Student: The target is a DUF4298 domain-containing protein from Fusobacterium, and its site is a mostly helical surface.

Target sequence: MKQKERIDKMEKILNNSTKLLEELEEILNKLDEDSKNYNELVKYYYSKNWARDKEDFEKDLLPDVEAAGVLTEDSIYDMMTTSSGLAIQMLELATKMLKR

Starting minibinder: SLEEEIAELQDEAVEILQKMIKIAKKLDEKKQKYMKMKKENKGVDGEEVYAIIKALEKEAGKKLKKLLKELKEVVEEINKLQRELIEEIRKNN

Computed backbone of the complex, before any changes:
Amino acid sequence: MKQKERIDKMEKILNNSTKLLEELEEILNKLDEDSKNYNELVKYYYSKNWARDKEDFEKDLLPDVEAAGVLTEDSIYDMMTTSSGLAIQMLELATKMLKR
Amino acid sequence: SLEEEIAELQDEAVEILQKMIKIAKKLDEKKQKYMKMKKENKGVDGEEVYAIIKALEKEAGKKLKKLLKELKEVVEEINKLQRELIEEIRKNN
């Protein structure tokens, strides 16, 4: 491989890898900042309010509520499952990053 | 050598991470059991399930916090030795 081709290749790798790390940092910061909102939603899911709101919505007692994905049986549950899986995935990725 | 010390510390960091992964997976298994119980059973007291899950998170969190502190210390030492290695290489040029 000629010197120029090697340098151009490494510059492309550097630029792409740097961009990915910057995007990851931004998303990690956003998730960290969202922690209070996430916890509030989880607490709501386990609360008596969620049970009442779900029952009232199923009885068509909430005509002003047009979108109530949070009152389905799966939405908040699926979010929590995804969050747990990603937490483990991040530890697995951290292992790769520190081993290299 | 510095290279050998760095490699040993990297092995130690991986070992700590493997312990953290095992704890996180065990916590997730326990939580999923109670989350499923609440989801599938209309008569289940959601607030009691929440309290159980929070207790599980607290116990695992203590272990994870301790391991995270150890991991941070190992990573700091790796960084310190990497800087020393770079300086050693620079002096030889």

How do they meet?

Tutor: The binder's first helix runs from a largely nonpolar patch around target Leu91 and Leu98, past Tyr77 and Met80, to Tyr45 and Tyr46. Its second helix also meets target Tyr46 and Leu98. All structures and binding outcomes here are computational estimates, and none has been measured.

Student: Trial 1 makes Gln10Trp, Lys39Ile and Tyr50Leu in the binder. Gln10 grazes target Leu98, Lys39 forms a salt bridge with target Asp74 and rests against Tyr77, and Tyr50 meets target Lys43 and Tyr46. Would you expect a stronger or weaker binder?

Tutor: Far weaker, by prediction, with no reliable bound arrangement. Losing the charge pair or the aromatic ring may matter, but the three substitutions cannot be separated.

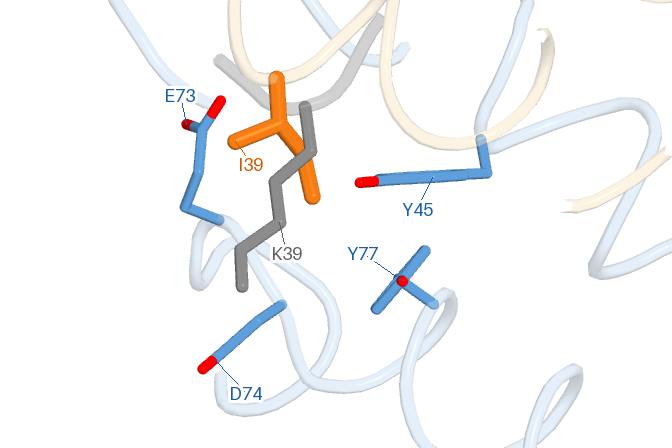
Lys39Ile near target Asp74 and Tyr77, with the old side chain gray, the new one orange and target residues blue. The close-ups each come from a single predicted structure, whose polar contacts are dashed; the text follows the consensus of the predictions, so the two can differ.

Student: Trial 2 is Glu5Gln, at a first-helix position without steady target contact. Is it predicted to bind more strongly?

Tutor: No, it appears comparable. Glutamine makes no lasting contact either, so the starting design remains the running best.

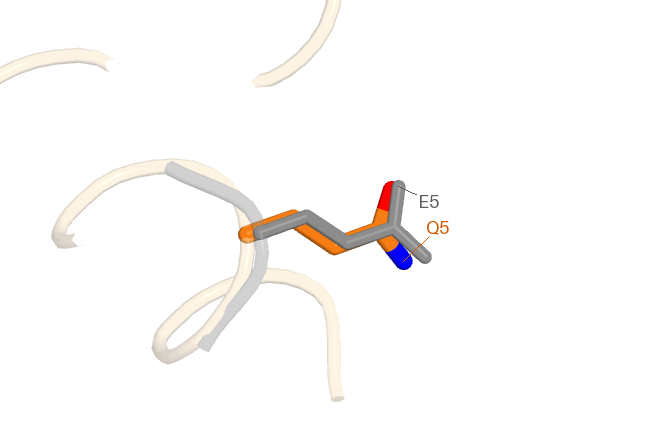
Glu5Gln, with no target residue close enough to draw.

Student: Trial 3 combines Glu15Lys, Gln32Lys and Gln82Arg. Only Gln32 has a steady partner, hydrogen bonding to target Tyr77. Tell me what this does to affinity.

Tutor: It leaves predicted affinity about unchanged, and nothing is kept. Lys32 loses that bond and only brushes target Thr81, while Arg82 skims target Arg100.

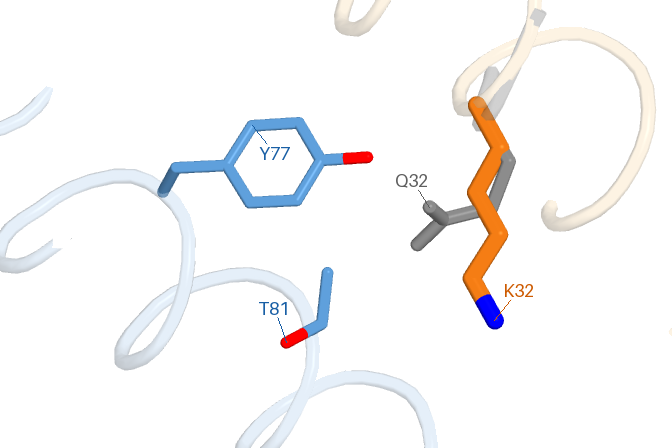
Gln32Lys beside target Tyr77 and Thr81.

Student: Trial 4 brings Lys38Phe, Glu73Pro and Gln82Lys. Lys38 lies against target Tyr45 and Tyr46 and hydrogen bonds to the former's backbone. The other two, in the second helix, lack steady contacts. Does this outperform the running best?

Tutor: It does in the predictions, and all three carry forward. Phe38 gives up the hydrogen bond but still meets both tyrosines, Lys82 bonds to target Arg100's backbone, and Pro73 has no steady partner. Binder Glu47 loses contact with target Lys48. Either aromatic packing or the new bond could explain the gain.

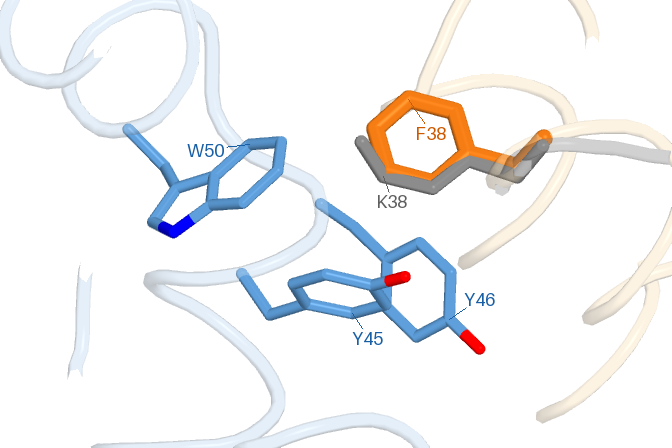
Lys38Phe among target Tyr45, Tyr46 and Trp50.

Student: Trial 5 makes Ala24Met, Met35Thr and Gly46Phe. Ala24 lightly touches target Ile88 and Leu91, Met35 sits against target Tyr77 and Met80, and Gly46 grazes target Tyr46. Stronger or weaker?

Tutor: Much weaker, as modelled, and no convincing complex emerges. Enlarging two small residues may crowd the interface, while threonine may be too short to replace methionine.

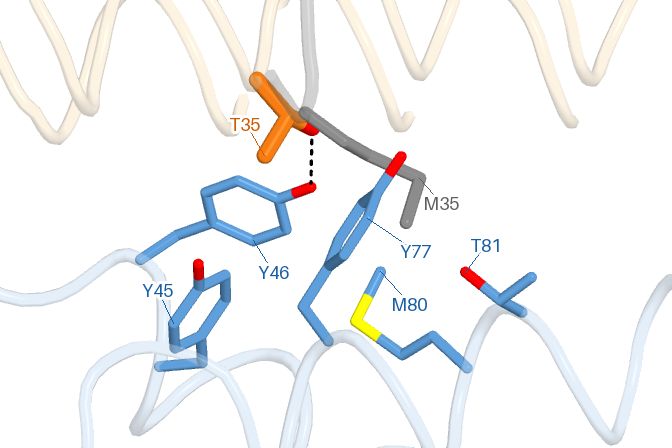
Met35Thr near target Tyr77 and Met80.

Student: Trial 6 has Lys39Phe, Gly46Met and Tyr50Met, replacing the lysine paired with target Asp74 and two neighbours of target Tyr46. Is it predicted to bind more strongly?

Tutor: No, it appears to bind far more weakly and cannot be placed reliably. A lost salt bridge, crowding and a missing ring are all plausible causes.

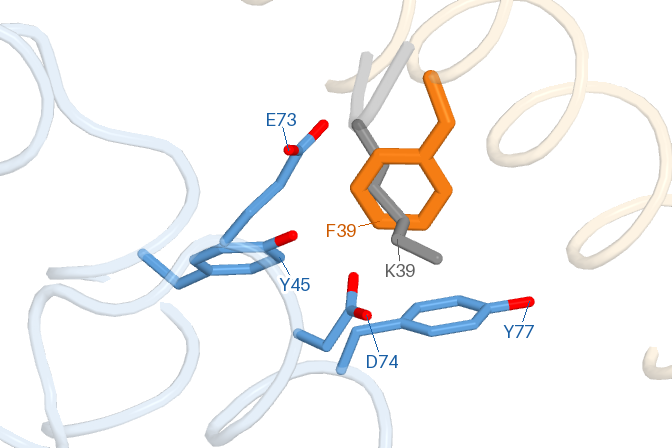
Lys39Phe near target Glu73, Asp74 and Tyr77.

Student: Trial 7 is Ile53Leu, where the second helix rests against target Tyr46. What does it do to affinity?

Tutor: It raises predicted affinity and joins the running best. Leu53 still meets that tyrosine. Elsewhere, binder Lys39 gains contact with target Glu73, and binder Asp28 loses its hydrogen bond to target Ser84. Moving the side chain's branch away from the backbone may improve the fit, and leucine generally suits helices better.

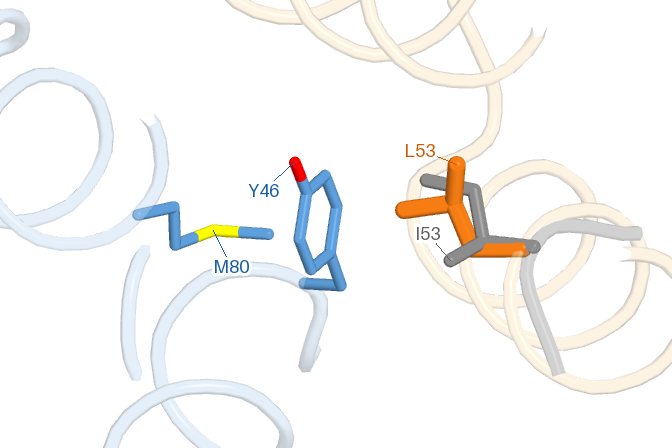
Ile53Leu beside target Tyr46 and Met80.

Student: Trial 8 makes Ser1Gly at the binder's tip, which has no steady target contact. Does it outperform the running best?

Tutor: No, predicted performance is on par, so serine stays. Glycine finds no partner either. Binder Leu17 picks up contact with target Leu98, without evident benefit.

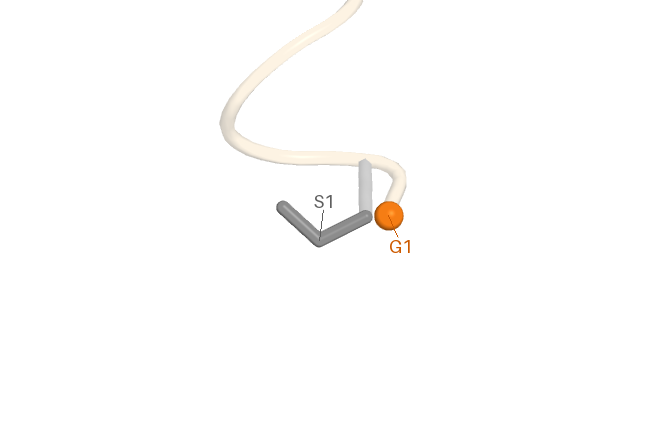
Ser1Gly, with no target residue near enough to show.

Student: Trial 9 is Leu53Met, changing the leucine against target Tyr46. Would you call the result stronger or weaker?

Tutor: Weaker, by prediction. Methionine still touches the tyrosine, while binder Asp28 regains its bond to target Ser84 and binder Lys39 loses target Glu73. With isoleucine also behind leucine, shape probably matters here beyond being nonpolar.

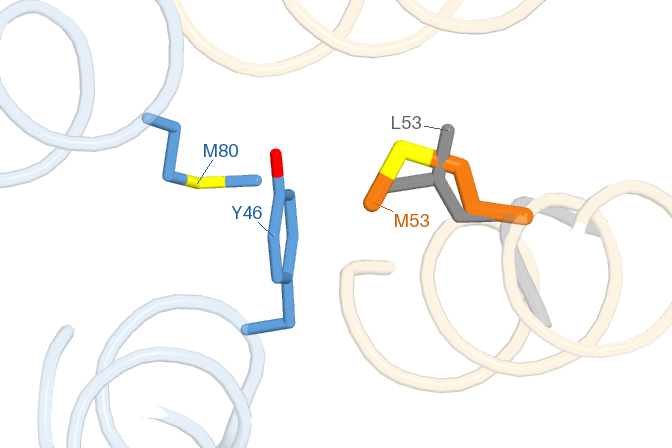
Leu53Met beside target Tyr46 and Met80.

Student: Trial 10 combines Leu17Ser, Lys39Phe and Val49Trp. Leu17 covers target Ala94 and Thr95, Lys39 pairs with target Asp74, and Val49 meets target Tyr46. Is stronger binding predicted?

Tutor: No, it appears far weaker. Ser17 hydrogen bonds to target Thr95 but loses Ala94, Phe39 touches target Asp74 without a charge to offer, and Trp49 stays against target Tyr46. Binder Glu47's backbone bond to that tyrosine is among the other losses. Some contacts form elsewhere, but they apparently cannot compensate.

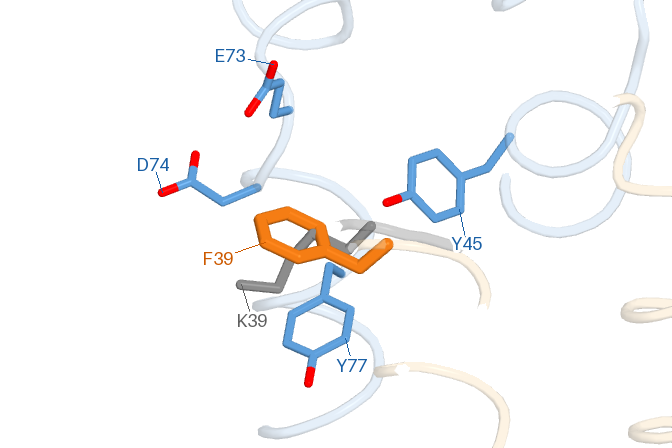
Lys39Phe with target Tyr45, Glu73, Asp74 and Tyr77.

Student: Trial 11 makes Ala13Tyr, Tyr50Gln and Lys82Gln. Ala13 skims target Leu98, Tyr50 spans target Val42, Lys43 and Tyr46, and Lys82 bonds to target Arg100's backbone. What happens to affinity?

Tutor: Predicted affinity drops sharply. Tyr13 packs against target Leu98 and bonds to its backbone, but Gln50 retains only target Tyr46, and Gln82 loses its bond. The ring's broad coverage and the lysine's reach may be worth more than the added contacts, though neither is tested alone.

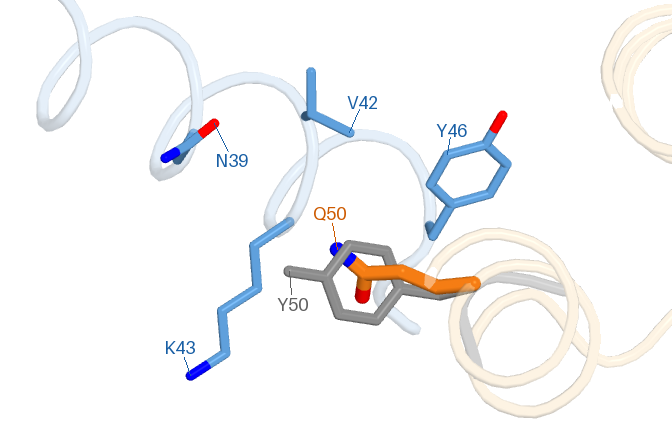
Tyr50Gln near target Val42, Lys43 and Tyr46.

Student: Trial 12 is Gly46Ile alone, at the glycine just touching target Tyr46. Does it beat the running best?

Tutor: No, it is predicted to fall far short, with no dependable docking. There is probably little room for a bulky side chain, or the backbone needs glycine's flexibility. Either fits the earlier variants carrying phenylalanine and methionine here.

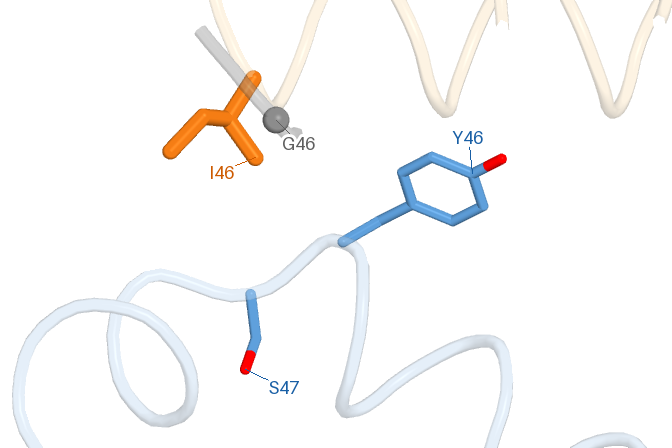
Gly46Ile next to target Tyr46 and Ser47.

Student: Trial 13 makes Glu15Ala, at a first-helix position with no lasting target contact. Stronger or weaker?

Tutor: Neither; predicted binding is comparable, and glutamate stays. Alanine also has no steady partner, suggesting this charge matters little.

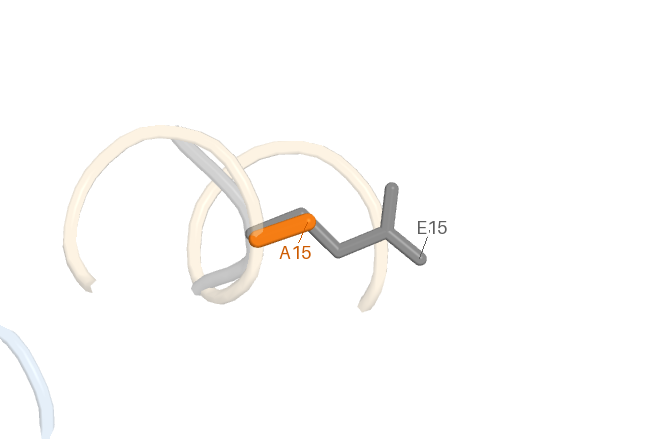
Glu15Ala, with no target residue within drawing distance.

Student: Trial 14 brings Leu17His, Met20Leu and Phe38Val. Leu17 meets target Ala94 and Thr95, Met20 lies against target Leu91, and Phe38 now touches target Tyr45, Tyr46 and Trp50. Is it predicted to bind more strongly?

Tutor: No, far more weakly, and its placement is uncertain. Histidine may be too polar for its patch and valine too small for the aromatic cluster, but no single substitution can be blamed.

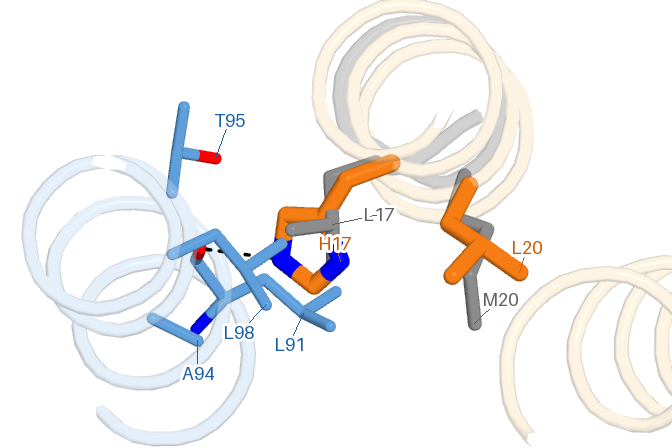
Leu17His and Met20Leu near target Leu91, Ala94, Thr95 and Leu98.

Student: Trial 15 is Met35Glu, replacing the methionine against target Tyr77 and Met80. Tell me what it does to affinity.

Tutor: It greatly lowers computed affinity. Glu35 keeps target Tyr77 but loses Met80, and binder Lys39 loses target Glu73. This spot probably needs a long nonpolar side chain, which also fits the earlier variant with threonine.

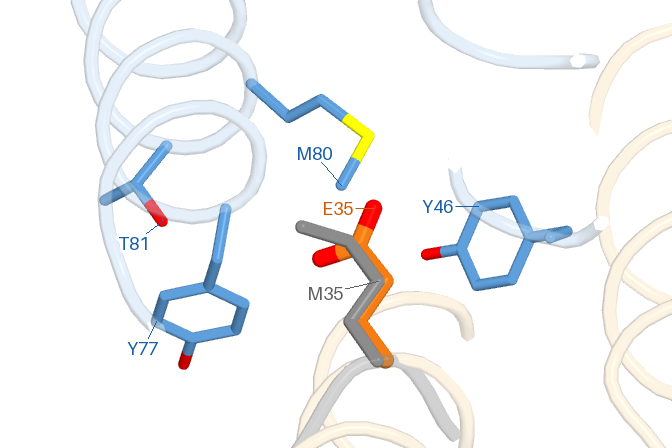
Met35Glu near target Tyr46, Tyr77, Met80 and Thr81.

Student: Trial 16 makes Gln32Lys alone. Gln32 now hydrogen bonds to target Tyr77 and Thr81. Does the variant outperform the running best?

Tutor: No, the prediction is on par, so glutamine stays. Lysine loses both bonds and only grazes target Thr81. Those bonds seem to add little, perhaps because water can replace them.

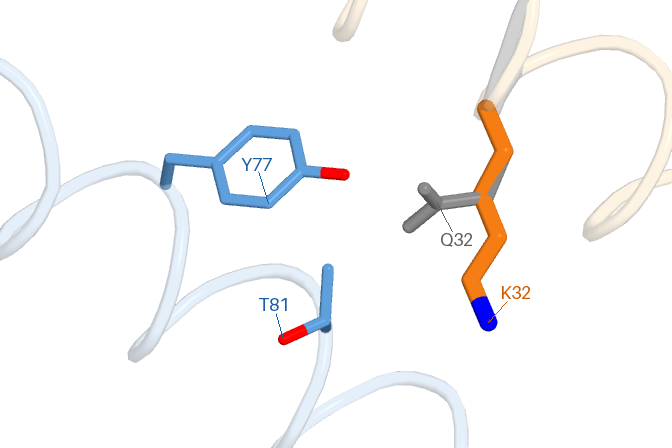
Gln32Lys with target Tyr77 and Thr81.

Student: Which design is best overall?

Tutor: The one from trial 7, carrying Lys38Phe, Ile53Leu, Glu73Pro and Gln82Lys. It is predicted to bind far better than the start, with a confidently modelled interface.

Final sequence: SLEEEIAELQDEAVEILQKMIKIAKKLDEKKQKYMKMFKENKGVDGEEVYAILKALEKEAGKKLKKLLKELKPVVEEINKLKRELIEEIRKNN

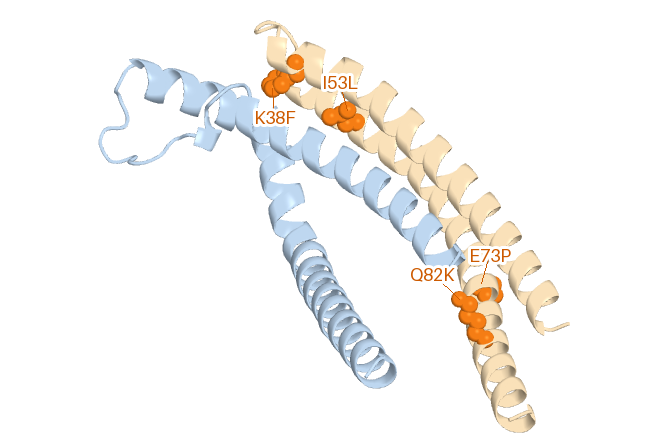
The final complex, with the target pale blue, the binder pale orange and side chains that differ from the start as orange spheres.

Student: What does this target want from a binder?

Tutor: The predictions favor close packing around target Tyr46, with leucine at binder position 53 and glycine at 46, both supported by single substitutions. They also favor a long nonpolar side chain, Met35, against target Tyr77 and Met80.

Combined substitutions give less certain support to aromatic Phe38 and Tyr50 around target Tyr46, positive Lys39 opposite target Asp74, nonpolar Leu17 over target Ala94, and Lys82 reaching target Arg100's backbone. Binder positions 1, 5, 15 and 32 tolerate the substitutions tried. To preserve predicted binding, avoid bulk at position 46, negative charge at 35, and combinations that strip away the aromatic packing or Lys39's salt bridge.